The target was the 50S ribosomal protein L7Ae/L30e/S12e/Gadd45 from Clostridiaceae: MKNNEKFYNLLRIAKKAGALTEGYNRVENAIKNKKVFLVFISKELSINSQRKFKNYALKKEFYLIENAPLDDIGEFLGNSNIKVLGITDSSFSTSLKSLYIKD

The starting design was a 94-residue minibinder: NLARIKIESITVEKIDDGFQRVKVKLKNLDDVAYDNVKVRARAGDVDLYNYKDFGPGADETVNYYFDEEYTRFTVFVEVGGVVVDSADAEAKPQ

Computed backbone of the complex, before any changes:
């Protein structure tokens, strides 16, 4: 099983478990409530928005992945046009991060 | 003195899409809190970790998701960079 396929398979499991927060405003709210462990952002976010999430990552206990393929991820999740995705469960976060970065 | 955060059990269960859930149950045997405790699970070339806060006497659970190809797991509990407990587990054939 390719690492890309493994990542998407685990992402589906995480969605079924209620461990995903999808969309800019929802993820920003989850960050403020300290309920997020891993955040993906798209390069299609405005420069100001990208800087905002980078600043959040410097001050918060989550890992930030920039330039993520959120068009593909969004289509897979059935929520096209998302530009920010958050993982709100630490167990899924560490496994998803490992699969994503390992590649 | 080493912090007494103990691994109470490790359960490995097959789940959908070729993944296994490694469920680690832990207990803080001390009557003081420990913050930012590193719980680490290793299998083959994959090394996953989370940080967990333990209140006094707290029972906590941490999960890890590994590809089904891995069959042997080691879990480490680290406080202040020092391993205070570790245990092995194996996936069952069924």
């Amino acid at each position: 099983m390719k690492n890309n396929e493994k990542f998407y398979n685990l992402l589906r499991i995480a969605k079924k478990a209620g461990a995903l927060t999808e969309g800019y405003n929802r993820v920003e709210n989850a960050i403020k409530n300290k309920k997020v462990f891993l955040v993906f952002i798209s390069k299609e976010l405005s420069i100001n928005s990208q800087r905002k999430f980078k600043n959040y990552a410097l001050k918060k206990e989550f890992y930030l992945i920039e330039n993520a393929p959120l068009d593909d991820i969004g289509e897979f999740l059935g929520n096209s046009n998302i530009k920010v995705l958050g993982i709100t469960d630490s167990s899924f976060s560490t496994s998803l991060k490992s699969l994503y970065i390992k590649d | 003195n080493l912090a007494r955060i103990k691994i109470e059990s490790i359960t490995v269960e097959k789940i959908d899409d070729g993944f296994q859930r490694v469920k680690v149950k832990l207990k803080n045997l001390d009557d003081v809190a420990y913050d930012n405790v590193k719980v680490r699970a290793r299998a083959g070339d994959v090394d996953l970790y989370n940080y967990k806060d333990f209140g006094p006497g707290a029972d906590e659970t941490v999960n890890y998701y590994f590809d089904e190809e891995y069959t042997r797991f080691t879990v480490f509990v680290e406080v202040g960079g020092v391993v205070v407990d570790s245990a092995d587990a194996e996936a069952k054939p069924q």

The site was mostly helical. Binder Phe19 lay against target Lys6, Leu10, Ile13 and Leu99, and binder Tyr65 against target Leu10, Ser91 and Phe92. The binder's fourth and fifth strands ran along a polar stretch of the target formed by Ser90, Ser91, Thr94 and Ser95. Nothing here was made or measured; all structures and outcomes were computed. Each trial applied swaps to the parent, the best binder up to that point.

Trial 1 swapped leucine 48 to arginine, and against the parent its predicted hold on the target was far looser. Leu48, on the fourth strand, had rested against target Thr94 and Ser95, whereas the variant could not be placed reliably. A long, charged side chain probably suited these small, neutral residues poorly.

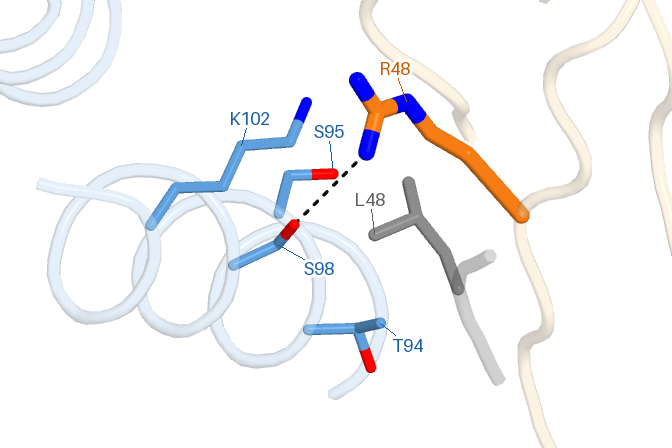
Leucine 48 to arginine, with the old side chain gray, the new one orange, and target Thr94, Ser95, Ser98 and Lys102 blue. Dashes in these pictures mark polar contacts in a single prediction; a bond that most other predictions lack is treated as absent in the text.

Trial 2 swapped leucine 48 to glutamate, which, if adopted, was expected to hold the target more weakly. No dependable arrangement replaced the leucine's contact with target Thr94 and Ser95. With both charges disfavored, the position seemed to prefer a neutral residue.

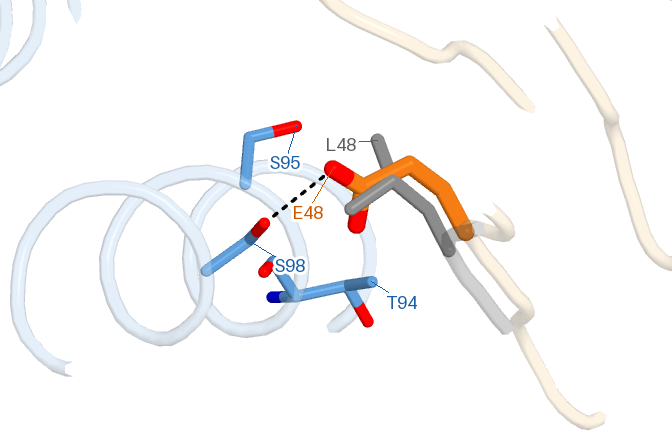
Leucine 48 to glutamate, beside target Thr94, Ser95 and Ser98.

Trial 3 swapped aspartate 16 to glutamate and aspartate 67 to alanine; predicted affinity was gained, and this became the parent. On the first strand, Glu16 settled against target Ile13, which the aspartate had only grazed. Loop residue Ala67 gave up a salt bridge to target Lys6 but still touched it and reached target Leu99, while binder Glu68 took over the bridge. Binder Asp17 lost its own bridge to target Arg12. Better nonpolar contact may have helped, though neither swap could be credited alone.

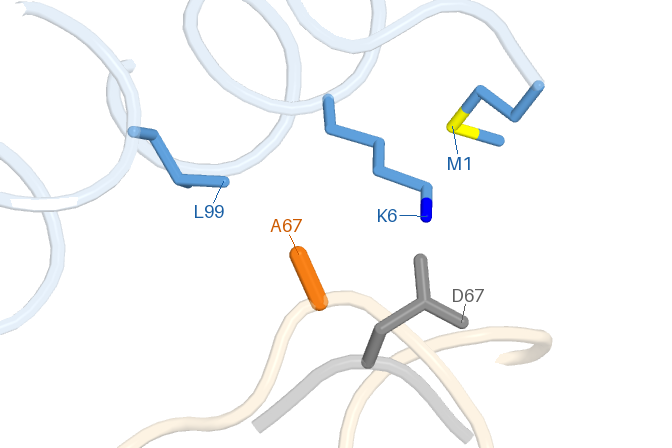
Aspartate 67 to alanine, with target Met1, Lys6 and Leu99.

Trial 4 swapped phenylalanine 19 to glutamate, tyrosine 49 to lysine and asparagine 50 to glutamate, and the modelled hold was far looser than the parent's. Phe19, on the second strand, had covered target Asn9, Leu10 and Ile13, while the Tyr49 backbone and Asn50 had hydrogen-bonded to target Thr94. The variant's placement was uncertain; charge against a hydrophobic patch was one plausible cause.

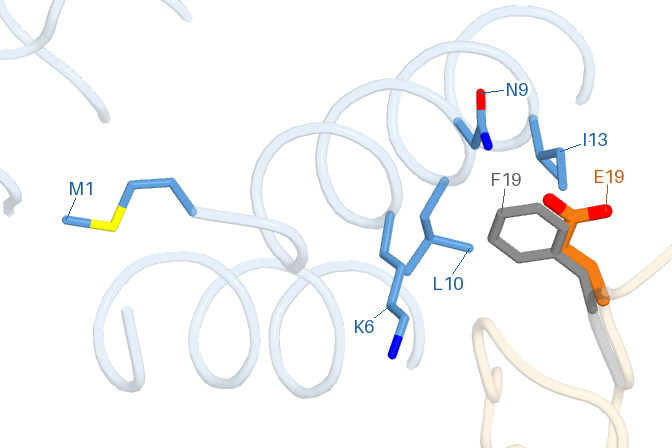
Phenylalanine 19 to glutamate, near target Lys6, Asn9, Leu10 and Ile13.

Trial 5 swapped glutamate 16 to leucine, and the target was predicted to be held more weakly. Glu16 had leaned on target Ile13, and the variant found no settled position. Leucine would ordinarily suit such a neighbor, so the contacts did not explain the result.

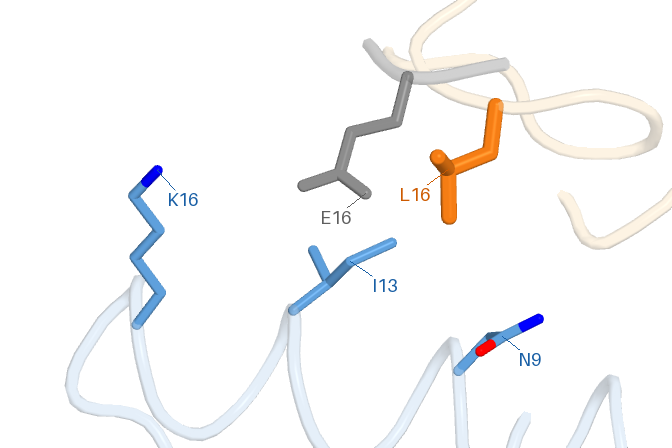
Glutamate 16 to leucine, with target Asn9, Ile13 and Lys16.

Trial 6 swapped glutamate 16 to isoleucine, phenylalanine 19 to methionine and tyrosine 65 to methionine, and much computed affinity was lost. Phe19 had met target Leu10 and Ile13, and Tyr65, on the fifth strand, target Ser91 and Phe92. No trustworthy complex emerged, perhaps because flexible methionines were poor substitutes for flat, rigid rings.

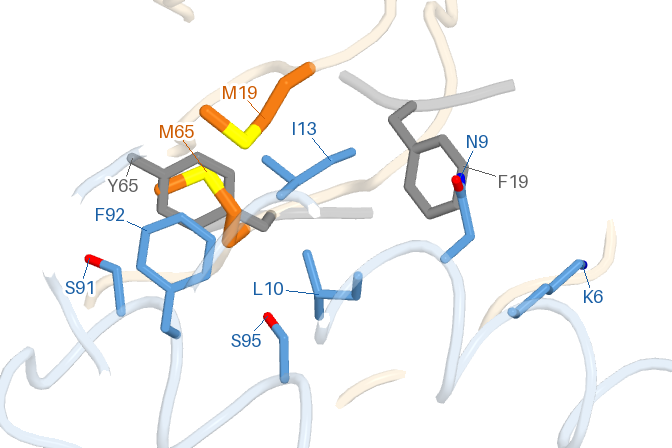
Tyrosine 65 and phenylalanine 19 to methionine, among target Leu10, Ile13, Ser91 and Phe92.

Trial 7 swapped leucine 48 to serine; the predicted hold was firmer, and the variant became the parent. Leu48 had by now only brushed target Thr94, Ser95 and Ser98. The binder shifted, bringing Ser48 against target Ser90 and Ser91, and the backbone hydrogen bond of binder Tyr49 moved from target Thr94 to Ser90. Binder Asp17 gained a hydrogen bond to target Asn9, and binder Phe19 reached target Lys6. The benefit may have come from this reseating more than from serine itself.

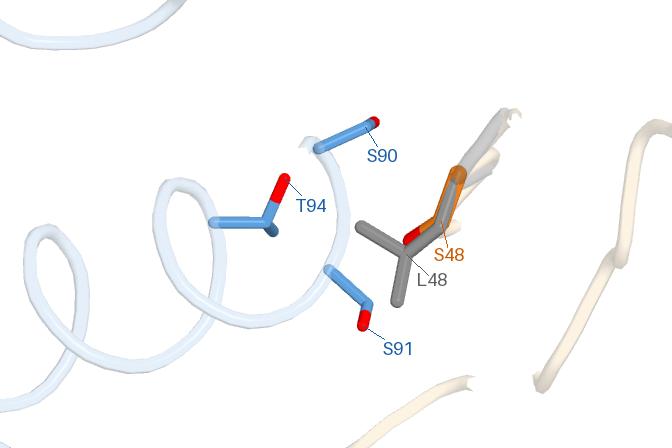
Leucine 48 to serine, with the old binder laid onto the new pose, near target Ser90, Ser91 and Thr94.

Trial 8 swapped tyrosine 49 to histidine, which was expected to leave the target held more weakly. The backbone hydrogen bond to target Ser90 survived, but contact with target Phe37 disappeared. The smaller ring probably fell short of that aromatic partner.

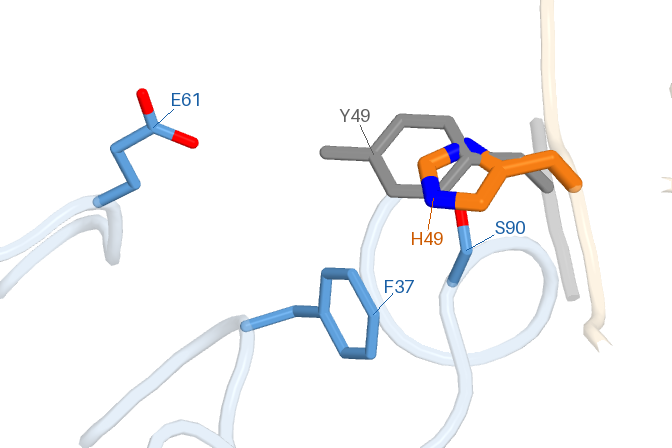
Tyrosine 49 to histidine, with target Phe37, Glu61 and Ser90.

Trial 9 swapped glutamate 16 to leucine and phenylalanine 19 to aspartate, at a large cost in predicted affinity. In this parent, Glu16 formed a salt bridge with target Arg12, and Phe19 spanned target Lys6, Asn9, Leu10 and Ile13. The variant had no reliable placement, plausibly because it both removed the bridge and offered a carboxylate to nonpolar surface.

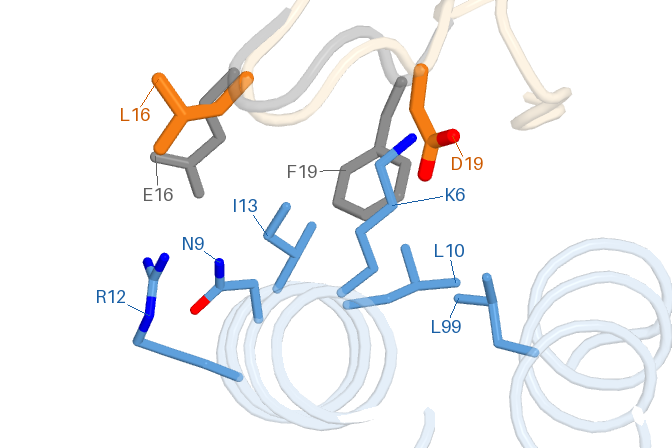
Phenylalanine 19 to aspartate and glutamate 16 to leucine, laid onto the parent's pose, near target Leu10, Arg12 and Ile13.

Trial 10 swapped phenylalanine 19 to valine, tyrosine 49 to threonine and tyrosine 65 to threonine, and the computed hold was far looser. On the target, the first ring had touched Leu10 and Ile13, the second Phe37, and the third Ile13 and Phe92. Short, branched side chains likely could not fill those spaces, although the new complex was too uncertain to show it.

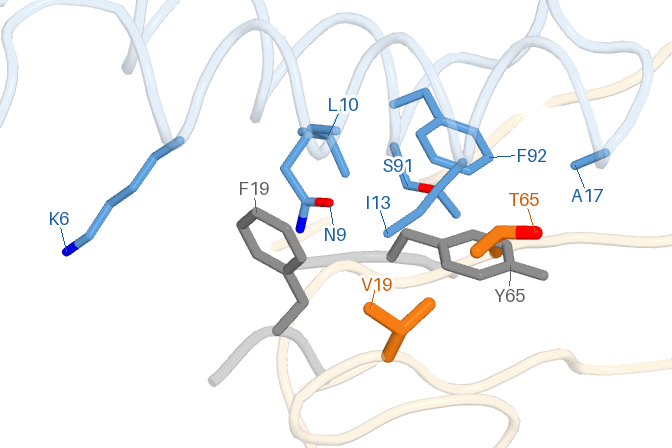
Tyrosine 65 to threonine and phenylalanine 19 to valine, with target Leu10, Ile13, Ala17 and Phe92.

Trial 11 swapped alanine 67 to methionine, and the target was predicted to be held far more weakly. Ala67 had nestled against target Ser95 and Leu99, with a backbone hydrogen bond to the serine. Met67 merely skimmed target Leu99, and binder Asp17 lost its hydrogen bond to target Asn9. The loop apparently needed a small residue to sit close.

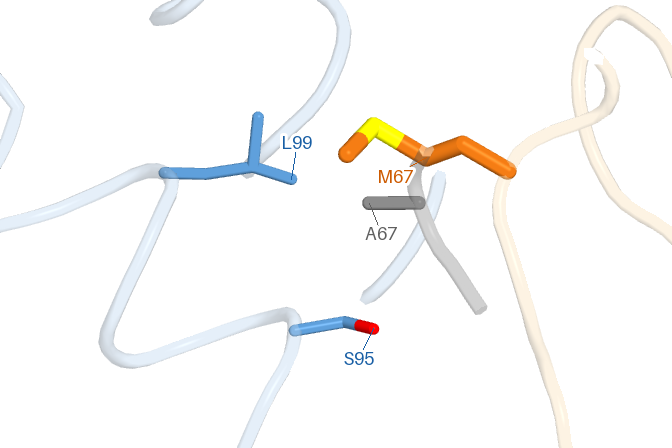
Alanine 67 to methionine, beside target Ser95 and Leu99.

Trial 12 swapped tyrosine 65 to glutamate and alanine 67 to tryptophan, and modelled affinity fell sharply. Tyr65 had contacted target Ile13 and Phe92, and both old residues had made backbone hydrogen bonds to target Ser95. The variant could not be positioned with confidence; the new charge, the added bulk or both could have been responsible.

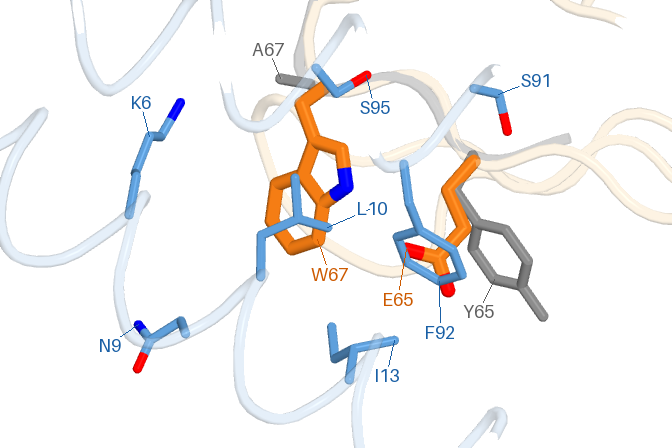
Alanine 67 to tryptophan and tyrosine 65 to glutamate, laid onto the parent's pose, near target Lys6, Ile13, Phe92 and Ser95.

Trial 13 swapped threonine 74 to glutamate, and judged against the parent, the predicted hold was looser. Neither residue at this sixth-strand position touched the target consistently, so the contacts offered no explanation.

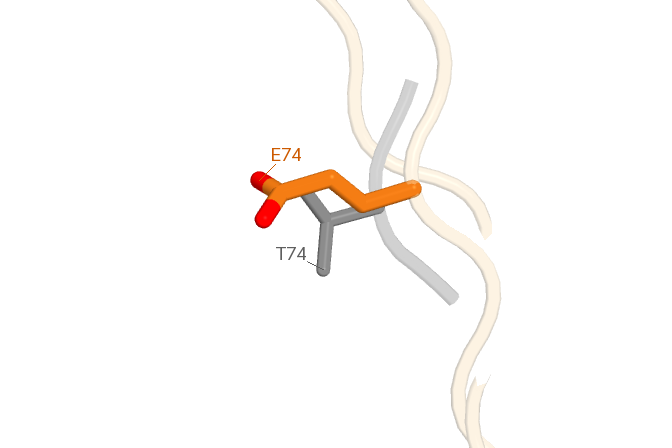
Threonine 74 to glutamate, with no target residue close enough to draw.

Trial 14 swapped phenylalanine 19 to proline, which, if adopted, was expected to hold the target far more weakly. Pro19 still met target Leu10 and Ile13 but no longer Lys6 or Asn9. Nearby, binder Glu16 came away from target Ile13, and binder Asp17 from target Asn9. Proline offers less surface and lacks a backbone amide hydrogen, so it may have disturbed the strand as well as shrinking the contact.

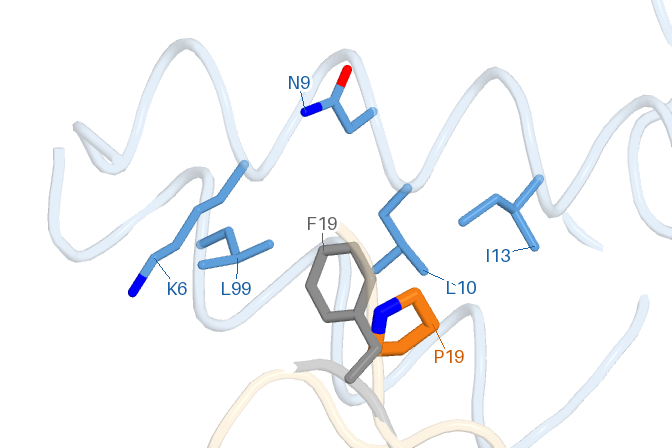
Phenylalanine 19 to proline, with target Lys6, Asn9, Leu10, Ile13 and Leu99.

Trial 15 swapped glutamate 16 to isoleucine and alanine 67 to aspartate, and a great deal of predicted affinity was lost. No clear binding arrangement remained. Isoleucine could not keep the salt bridge to target Arg12, and aspartate brought charge where alanine had touched target Leu99; either might have mattered.

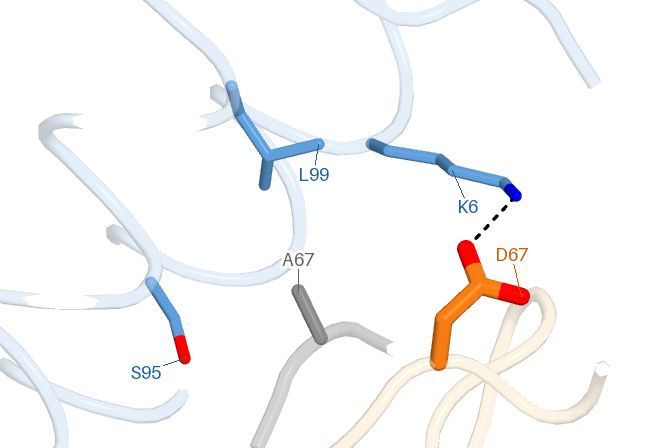
Alanine 67 to aspartate, near target Lys6, Ser95 and Leu99.

Trial 16 swapped phenylalanine 19 to tyrosine, tyrosine 49 to proline and phenylalanine 66 to tyrosine, and the modelled hold was far looser. Phe66 had hardly reached target Ser95, whereas Phe19 had covered target Leu10 and Ile13, and Tyr49 had engaged target Phe37 and Ser90. With the variant's placement in doubt, a strand distorted by proline or a buried hydroxyl at position 19 remained guesses.

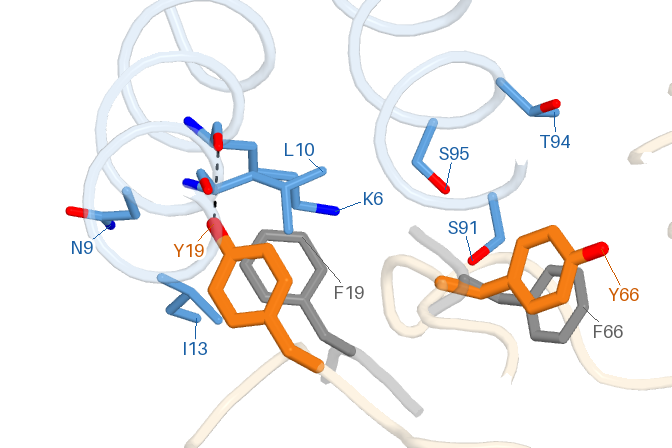
Phenylalanines 19 and 66 to tyrosine, with target Leu10, Ile13, Thr94 and Ser95.

Trial 17 swapped serine 48 to leucine, tyrosine 49 to histidine and tyrosine 64 to leucine; the target was predicted to be held more tightly, and this became the parent. Leu48 touched target Ser91 and Thr94, where the serine had met Ser90 and Ser91. His49 lost target Phe37 but added a hydrogen bond to target Ser90 alongside the backbone one, and Leu64 kept the tyrosine's contact with target Ser91. Binder Asn50 gained hydrogen bonds to target Asp89 and the Ser90 backbone, and the binder's Ala67 backbone bonded to target Lys6, although binder Asp17 left target Asn9. Histidine alone had fared worse, and serine had earlier beaten leucine, so the benefit seemed to depend on the combination or on Leu64, which was never tried alone.

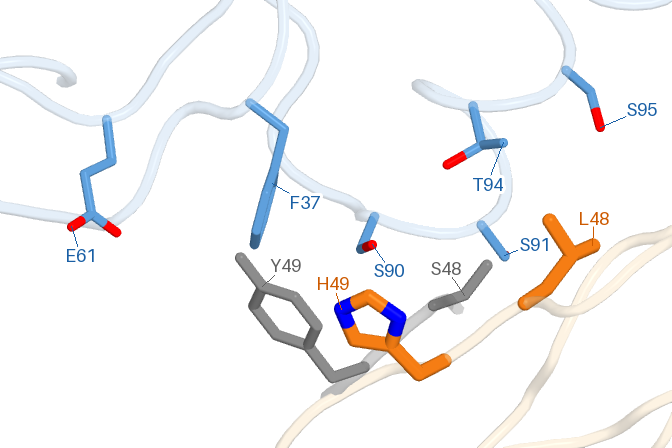
Serine 48 to leucine and tyrosine 49 to histidine, with target Phe37, Ser90, Ser91 and Thr94.

Trial 18 swapped glutamate 16 to isoleucine and asparagine 36 to aspartate; computed affinity was neither appreciably gained nor lost, and the parent stayed. Ile16 touched target Asn9 and Ile13 but gave up the salt bridge to target Arg12. In a binder loop, Asp36 formed a bridge to target Lys35, which the asparagine had scarcely reached. The effects may have cancelled.

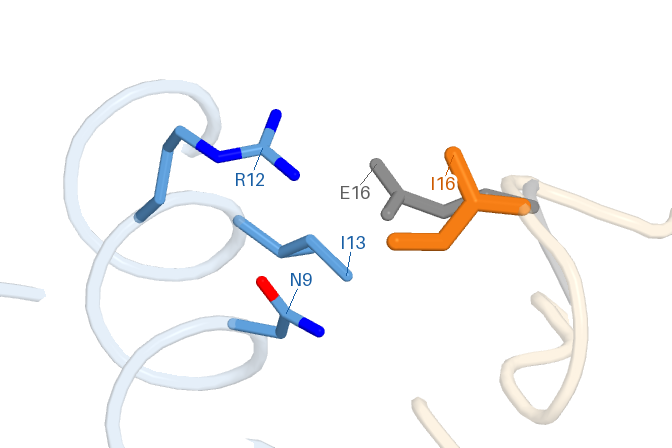
Glutamate 16 to isoleucine, beside target Asn9, Arg12 and Ile13.

The best design came from trial 17, differed from the start by Glu16, His49, Leu64 and Ala67, and was predicted to bind far better: NLARIKIESITVEKIEDGFQRVKVKLKNLDDVAYDNVKVRARAGDVDLHNYKDFGPGADETVNLYFAEEYTRFTVFVEVGGVVVDSADAEAKPQ

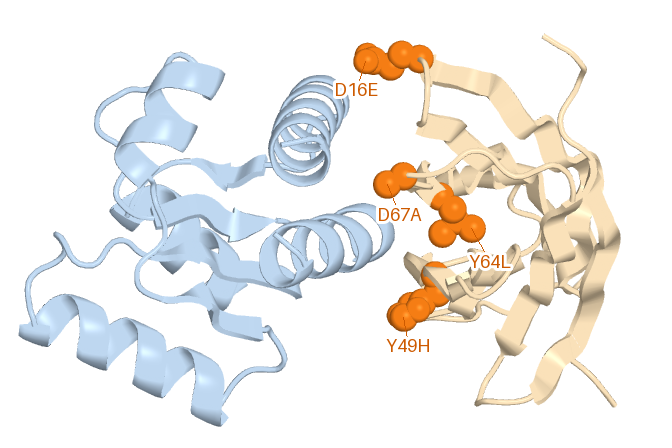
The whole final complex, with the target pale blue, the binder pale orange and side chains that differ from the start as orange spheres.

The predictions favored a binder with aromatic rings at positions 19 and 65, covering the target's hydrophobic patch of Leu10, Ile13, Ala17 and Phe92. The case was more direct for Phe19, since Tyr65 was changed only alongside other residues. Around those rings, they favored glutamate at binder position 16, within reach of target Arg12 and Ile13, and a small residue such as alanine at binder position 67. Facing the target's polar stretch from Asp89 to Ser95, they favored an uncharged residue at 48 and hydrogen bonds from 49 and 50, best supplied by His49 and Asn50 in the company of Leu48 and Leu64. They disfavored charge at 48, bulk at 67, proline at 19, leucine at 16, glutamate at 74, histidine at 49 on its own, and every combination that removed the ring at 19 or 65.